# Reshaping a helical minibinder against FliS

How does a small protein hold on to a helical surface where greasy and polar side chains sit side by side? Leucines and methionines offer something to bury, but nearby amides, acids and arginines give up water reluctantly. That was the problem posed by this site on FliS, a flagellar secretion chaperone from Gammaproteobacteria. Nothing here was assayed: the structures and every effect on binding were predicted by a model.

The target sequence: MNAQVALRGYNNVKVDAGVAGASAHGLIQMLYDGLLERMAQLKGAIEQKNIELKHLKVNQATSIVLGLREALDSNQGDELAARLDSLYDYIQRQLWKAHVNDSPEVVDECVTLVVEISSAWREISSNAH

The starting binder, 63 residues long: MLIEKIKKILENFYDKGAEKITEIIEKNGGELTDKTFDEILEVERELFKETQKEIEEEIKKEQ

Co-folded model of the target and the binder:
């Protein structure tokens, strides 16, 4: 899937290439950054067999993914928005699977997907001048 | 700094979200069923909308 094409689903989140990432674009980027950090912490908690931290981090990551889904405007009937929403649904299901099965490999899969999306999202802002 | 204020607001969002997810899962016997997930989804959507309003208010203060 071409991440730049899928990211058009954020059309009603107005992109502001201006100040400091205070715009909707910056909000989404901060959510991706927070998600990546929480998934790294989840993987570490799985590897350390730290059950309490594992629960905290998977739930924090899930909350961030659900925020990304709420920011997504699927009401415009855009098939690309629906594809991105399905990708987020897949990611949150895989994060739960990683938690239940103590599988750092499944966390790595989620990280790879989010890195691709986050990089495409950042590229959109850098190309806006 | 506006960026640091927004980061703090977002951190509060997913910290509160994680707390609510924990509560909902425990209420439903520790399982993440489709029904449990639907409940989580609705709670998190509302929490994020409130978070967006808080961020918008913070941005207005800097203008």

The binder had two helices joined by a loop. Its first helix ran from the target's L27 and M30, past S63 and N59, to W96, which the loop also reached. The second crossed the target's L66, G67 and E70. Each variant was made from, and compared with, the parent sequence, meaning the best design up to that point. Changes always refer to binder residues.

## F37T+F48R

Introducing F37T+F48R was predicted to lower binding sharply. Both rings belonged to the second helix: F37 had rested on the target's L66 and Q92, and F48 had covered its L31, G67, E70 and A71. The variant could not be placed reliably. Shrinking one ring and swapping the other for a charge plausibly removed too much nonpolar surface.

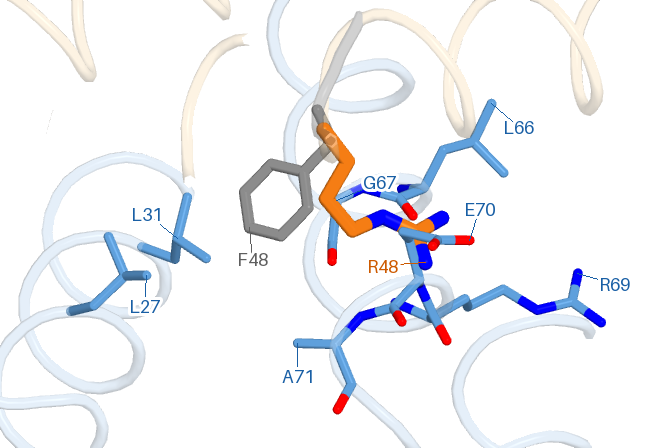
F48R, with the variant laid onto the earlier design's pose, near target L31, G67, E70 and A71; the old side chain is gray, the new one orange and the target's residues blue. Dashes in these pictures mark polar contacts in a single prediction; the text counts only contacts that most of the models share.

## K7R+I21V

With K7R+I21V, predicted affinity worsened greatly. In the first helix, K7 had grazed the target's M30, while arginine found no lasting partner. I21 had spanned the target's N59, T62 and S63, but valine, one carbon shorter, reached only N59. That lost reach may have mattered, though the changes were not separated.

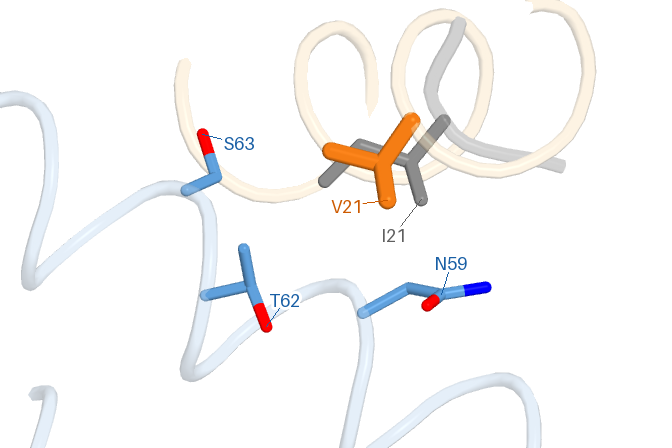
I21V beside target N59, T62 and S63.

## L10G+E44Y

Predicted binding by L10G+E44Y trailed that of the parent sequence by a wide margin. L10 had nestled against the target's L27 and M30, while E44 had hydrogen-bonded to its S63 and touched L66. No trustworthy arrangement emerged. Glycine removes a side chain and loosens a helix, and tyrosine adds bulk, so either could have been responsible.

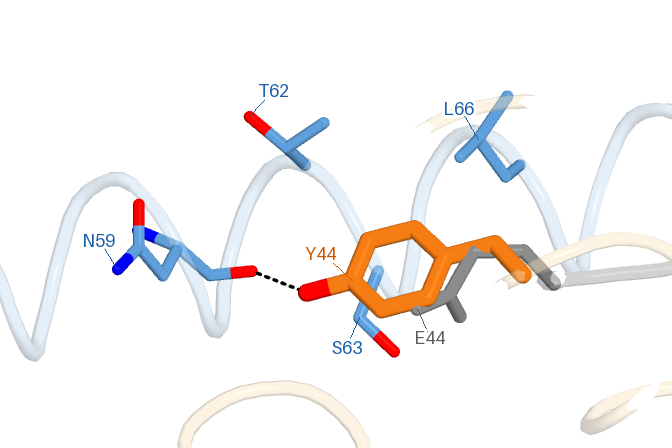
E44Y near target N59, T62, S63 and L66.

## K7E+T22N

The predicted affinity of K7E+T22N, set against the parent sequence, came out ahead. E7 settled against the target's M30, which lysine had only brushed. Meanwhile, N22 gave up threonine's hydrogen bond to the target's N59 and kept just a faint contact. That bond was evidently dispensable here, but the contacts did not clearly explain the gain. Both changes were carried forward into the new parent sequence.

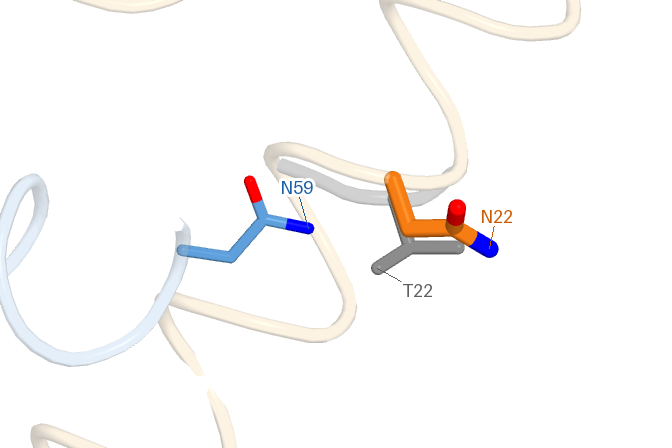
T22N beside target N59.

## Y14L+I59Y

Carrying Y14L+I59Y, the modelled complex appeared far less stable than that of the parent sequence. Y14 had lain against the target's R38 and I64, and leucine retained only I64. Nearby, the binder's F13 lost the target's G67, and its D15 and A18 both lost Q60. Near the binder's end, Y59 met the target's S23, where isoleucine had skimmed V15 and A22. The clustered losses suggested that the ring at 14 helped seat the first helix.

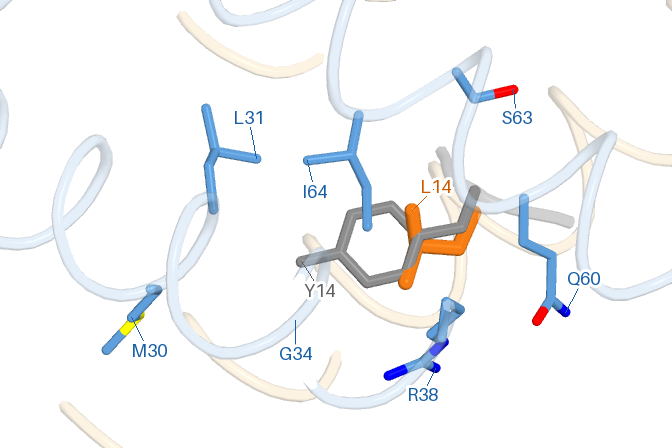
Y14L among target M30, G34, R38, Q60 and I64.

## Y14K+F48L

Introducing Y14K+F48L was expected to weaken binding severely. The model found no convincing fit once each helix had lost a ring. Lysine would bring positive charge toward the target's R38, tyrosine's former partner, and leucine offered less surface for the patch around the target's G67. Both were plausible liabilities.

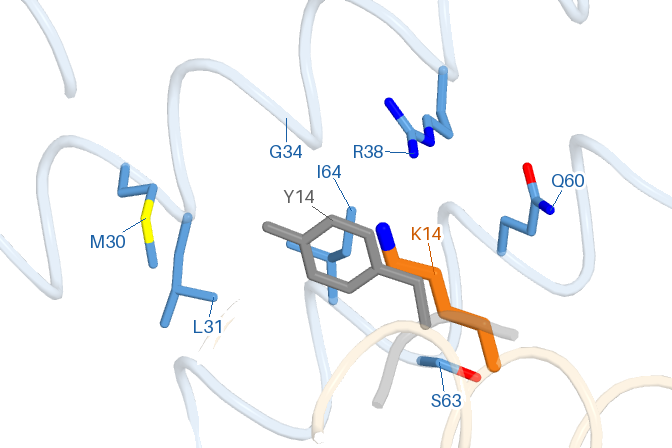
Y14K near target R38, Q60 and I64.

## F37M+F48M

For F37M+F48M, computed affinity dropped steeply. M37 preserved the contact that F37 made with the target's Q92. M48, however, held only the target's G67 and E70, letting go of L31 and A71, and the binder's K49 slipped off E70. Methionine is hydrophobic, but a flexible chain may cover this patch less well than a flat ring.

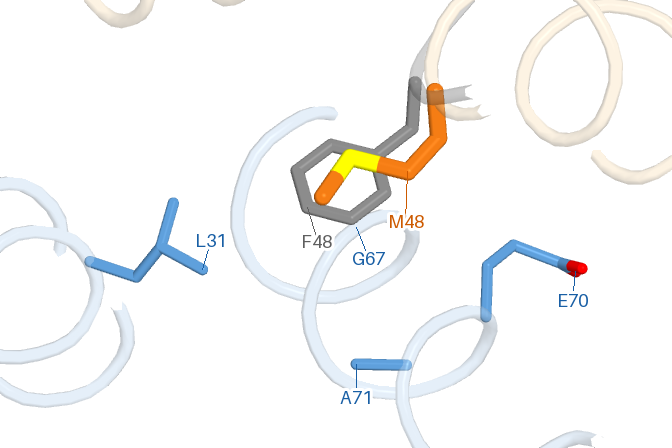
M48 of the F48M change, with target L31, G67, E70 and A71.

## L32Y+F48L

Modelled binding by L32Y+F48L fell far short of the parent sequence. In the loop, Y32 kept leucine's contact with the target's W96, added H99 and V100, and hydrogen-bonded to H99. Yet L48 lost the target's L31 and A71, just as methionine had, and the binder's K49 again left E70. A richer loop contact apparently could not offset thinner coverage at 48.

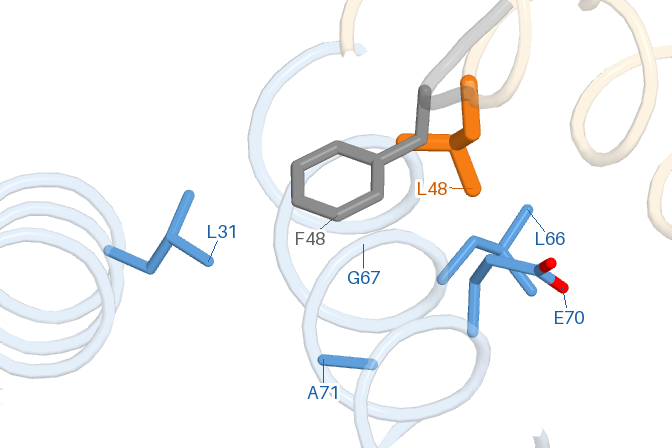
F48L with target L31, G67, E70 and A71.

## L32W+L41I

The computed affinity of L32W+L41I came out about even with the parent sequence. W32 still lay against the target's W96, and I41 sat more closely on its L66 than leucine had. The binder's R45 gained the target's D73, while its F13 and I21 lost G67 and S63, respectively. Gains and losses may have cancelled, and neither change was kept.

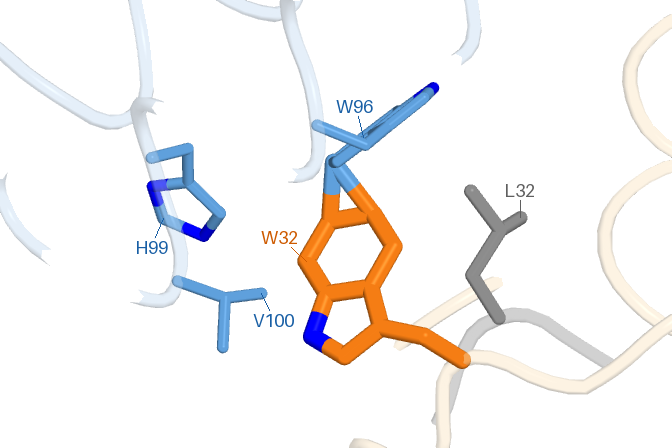
L32W near target W96, H99 and V100.

## I21M+F48N

With I21M+F48N, the predicted complex looked much less stable. No dependable placement replaced the contacts of I21 with the target's N59, T62 and S63, or those of F48 around its G67. Small, polar asparagine seemed a poor partner for the target's L31 and A71, although methionine's share of the damage remained unknown.

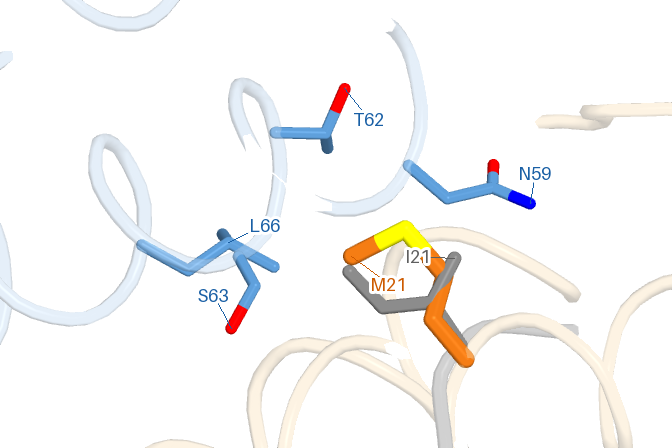
I21M near target N59, T62, S63 and L66.

## I6M+F13K

Introducing I6M+F13K was predicted to reduce binding drastically. In the first helix, I6 had touched the target's M30, and F13 had covered its S63 and G67. The variant's position was too uncertain to assign contacts. Serine and glycine leave a shallow surface that a ring can lie across, and lysine would probably find little there to satisfy its charge.

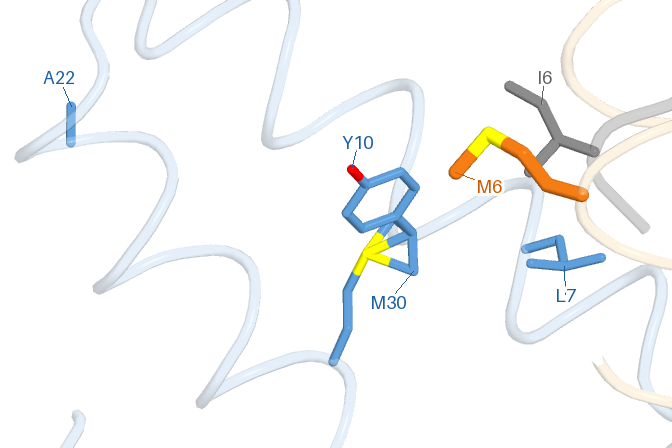
I6M with target L7, Y10, A22 and M30.

## F13Y+E44I

For F13Y+E44I, predicted affinity worsened markedly. Both positions had faced the target's S63, F13 with its ring and E44 with a hydrogen bond, and again no reliable complex resulted. Tyrosine adds only a hydroxyl, which could be costly in a tight space. Isoleucine removes the hydrogen-bonding group. This pair alone could not distinguish those explanations.

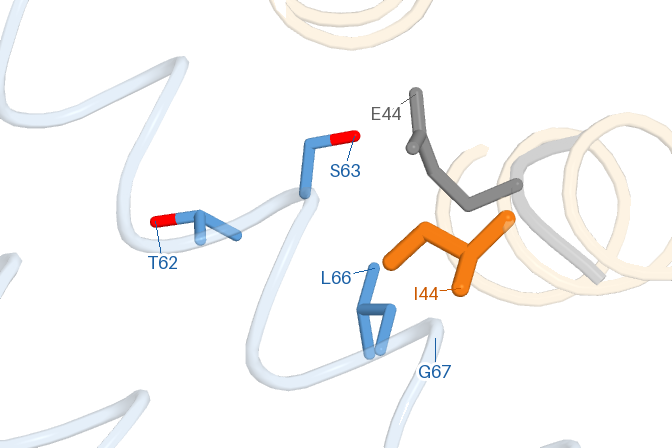
E44I, with the variant laid onto the earlier design's pose, near target T62, S63, L66 and G67.

## I6M+E56S

Predicted binding by I6M+E56S resembled that of the parent sequence, which stayed in place. M6 met the target's M30 as isoleucine had. Position 56 remained marginal, trading a glancing contact with the target's K14 for others with G18 and V19. Since methionine was tolerated here, F13K became the likelier culprit in I6M+F13K.

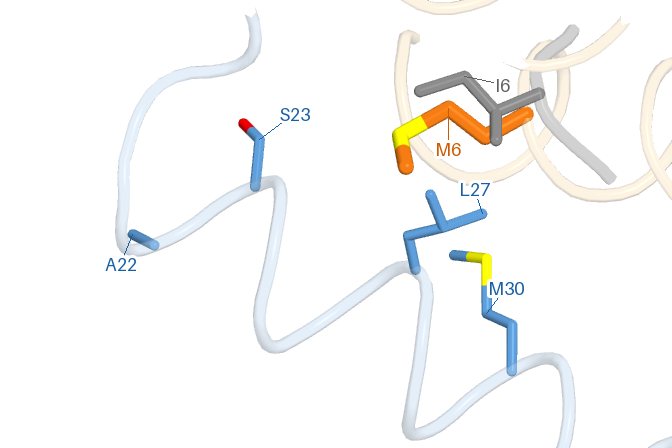
I6M near target A22, S23, L27 and M30.

## I40L+L41W

The expected affinity of I40L+L41W came out roughly level with the parent sequence. Both original residues had only skimmed the target's L66, and L40 did the same. W41 spread across the target's L66, R69 and E70, while the binder's F13 lost G67. There was room for a large side chain, but no net benefit appeared, and the pair was set aside.

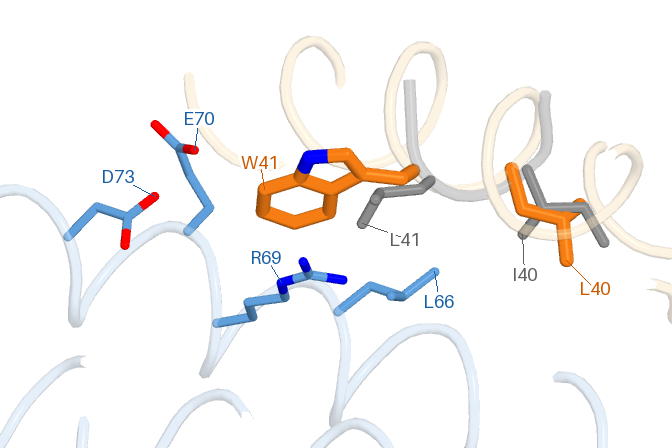
I40L+L41W with target L66, R69, E70 and D73.

## G17S+L41W

Carrying G17S+L41W, the modelled complex appeared much less stable than that of the parent sequence. W41 made the same contacts as in the previous variant, and S17, like glycine, only grazed the target's S63. However, the binder's E44 lost its hydrogen bond to S63, A18 lost the target's Q60, and F13 again lost G67. Because W41 had been tolerated alongside L40, suspicion fell on serine, which may have crowded the closely approaching helices.

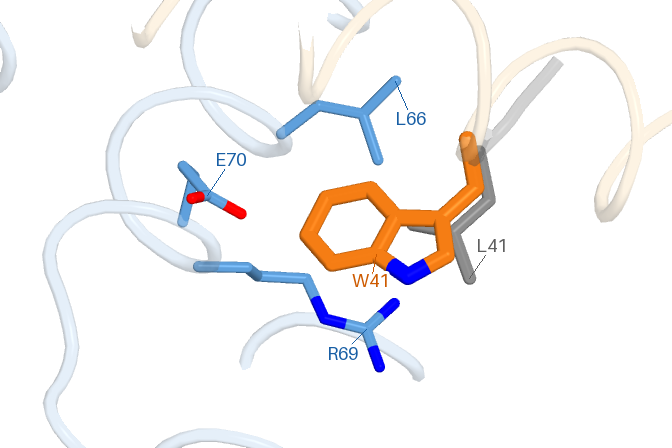
L41W beside target L66, R69 and E70.

## I21S+F48M

Introducing I21S+F48M was predicted to cut binding heavily, and the model could not settle on a placement. Serine offered little of isoleucine's reach across the target's N59, T62 and S63, and M48 had already covered less than phenylalanine in an earlier variant. Both helices probably lost support together.

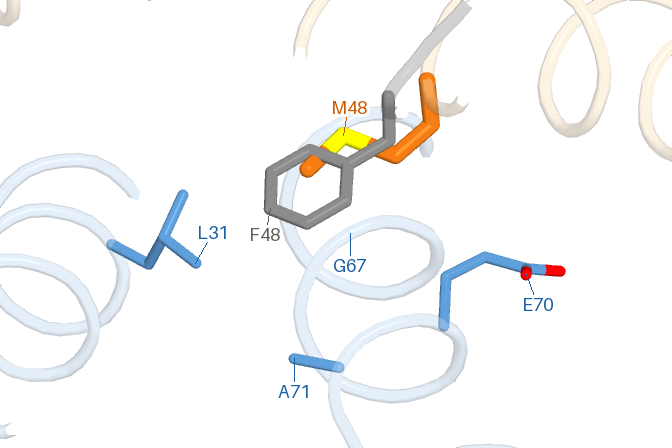
F48M near target L31, G67, E70 and A71.

## F37Y+L41R

With F37Y+L41R, predicted affinity improved. In the parent sequence, F37 had met only the target's Q92; tyrosine also engaged L66 and hydrogen-bonded to R69. R41 lay more fully against the target's L66 than leucine had, though its charge came close to that of R69, and the binder's K49 lost E70. The new bond and closer fit may have outweighed those costs. Both changes joined the parent sequence.

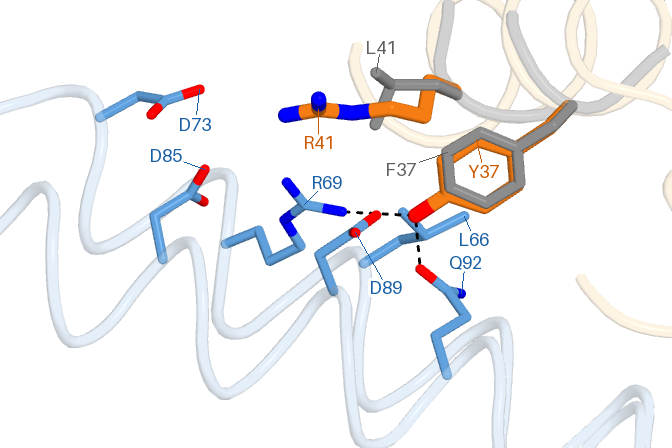
F37Y+L41R among target L66, R69, D73, D85, D89 and Q92.

## E44I+F48W

Predicted binding by E44I+F48W surpassed that of the parent sequence. W48 kept the target's L31, G67 and E70, gave up A71 and reached L27. I44 stayed against the target's L66 without glutamate's hydrogen bond to S63, and that serine now bonded to the backbone of the binder's A18. A broader ring and a nonpolar neighbor for L66 plausibly suited this surface. E44I was thus acceptable in this setting, which cast suspicion on F13Y in their earlier pairing. Both changes were kept.

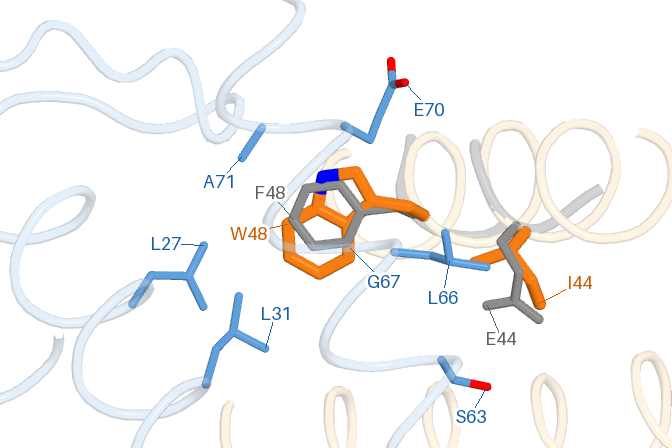
E44I+F48W among target L27, L31, S63, L66, G67, E70 and A71.

## What FliS wants from a binder

The best design combined K7E+T22N+F37Y+L41R+E44I+F48W. It was predicted to bind far better than the starting binder, with a confidently modelled interface.

Its sequence: MLIEKIEKILENFYDKGAEKINEIIEKNGGELTDKTYDEIREVIRELWKETQKEIEEEIKKEQ

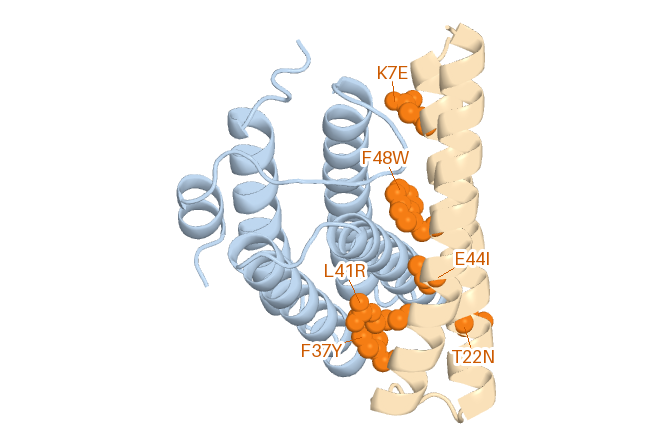
The final complex, with the target pale blue, the binder pale orange and side chains that differ from the start as orange spheres.

Because changes came in pairs, preferences at single positions remain inferences. The predictions favor a large aromatic side chain at binder position 48, covering the target's L31, G67 and E70. Every variant with arginine, leucine, methionine or asparagine there fared much worse.

Along the binder's first helix, they favor L10 against the target's L27 and M30, F13 over its S63, Y14 against its R38 and I64, and I21 across its N59, T62 and S63. Shrinking these binder residues or introducing lysine is best avoided, and even tyrosine at 13, methionine at 21 or serine in place of G17 is suspect.

Around the target's L66, the predictions favor the binder's Y37, which also bonds to the target's R69, together with R41 and, in the company of W48, I44. The binder's R45 supplies a salt bridge to the target's E70. Binder positions 6, 32 and 41 appear more forgiving, but extra contacts there did not guarantee a gain. Overall, the predictions favor keeping the central nonpolar surface well covered, while individual hydrogen bonds can be traded.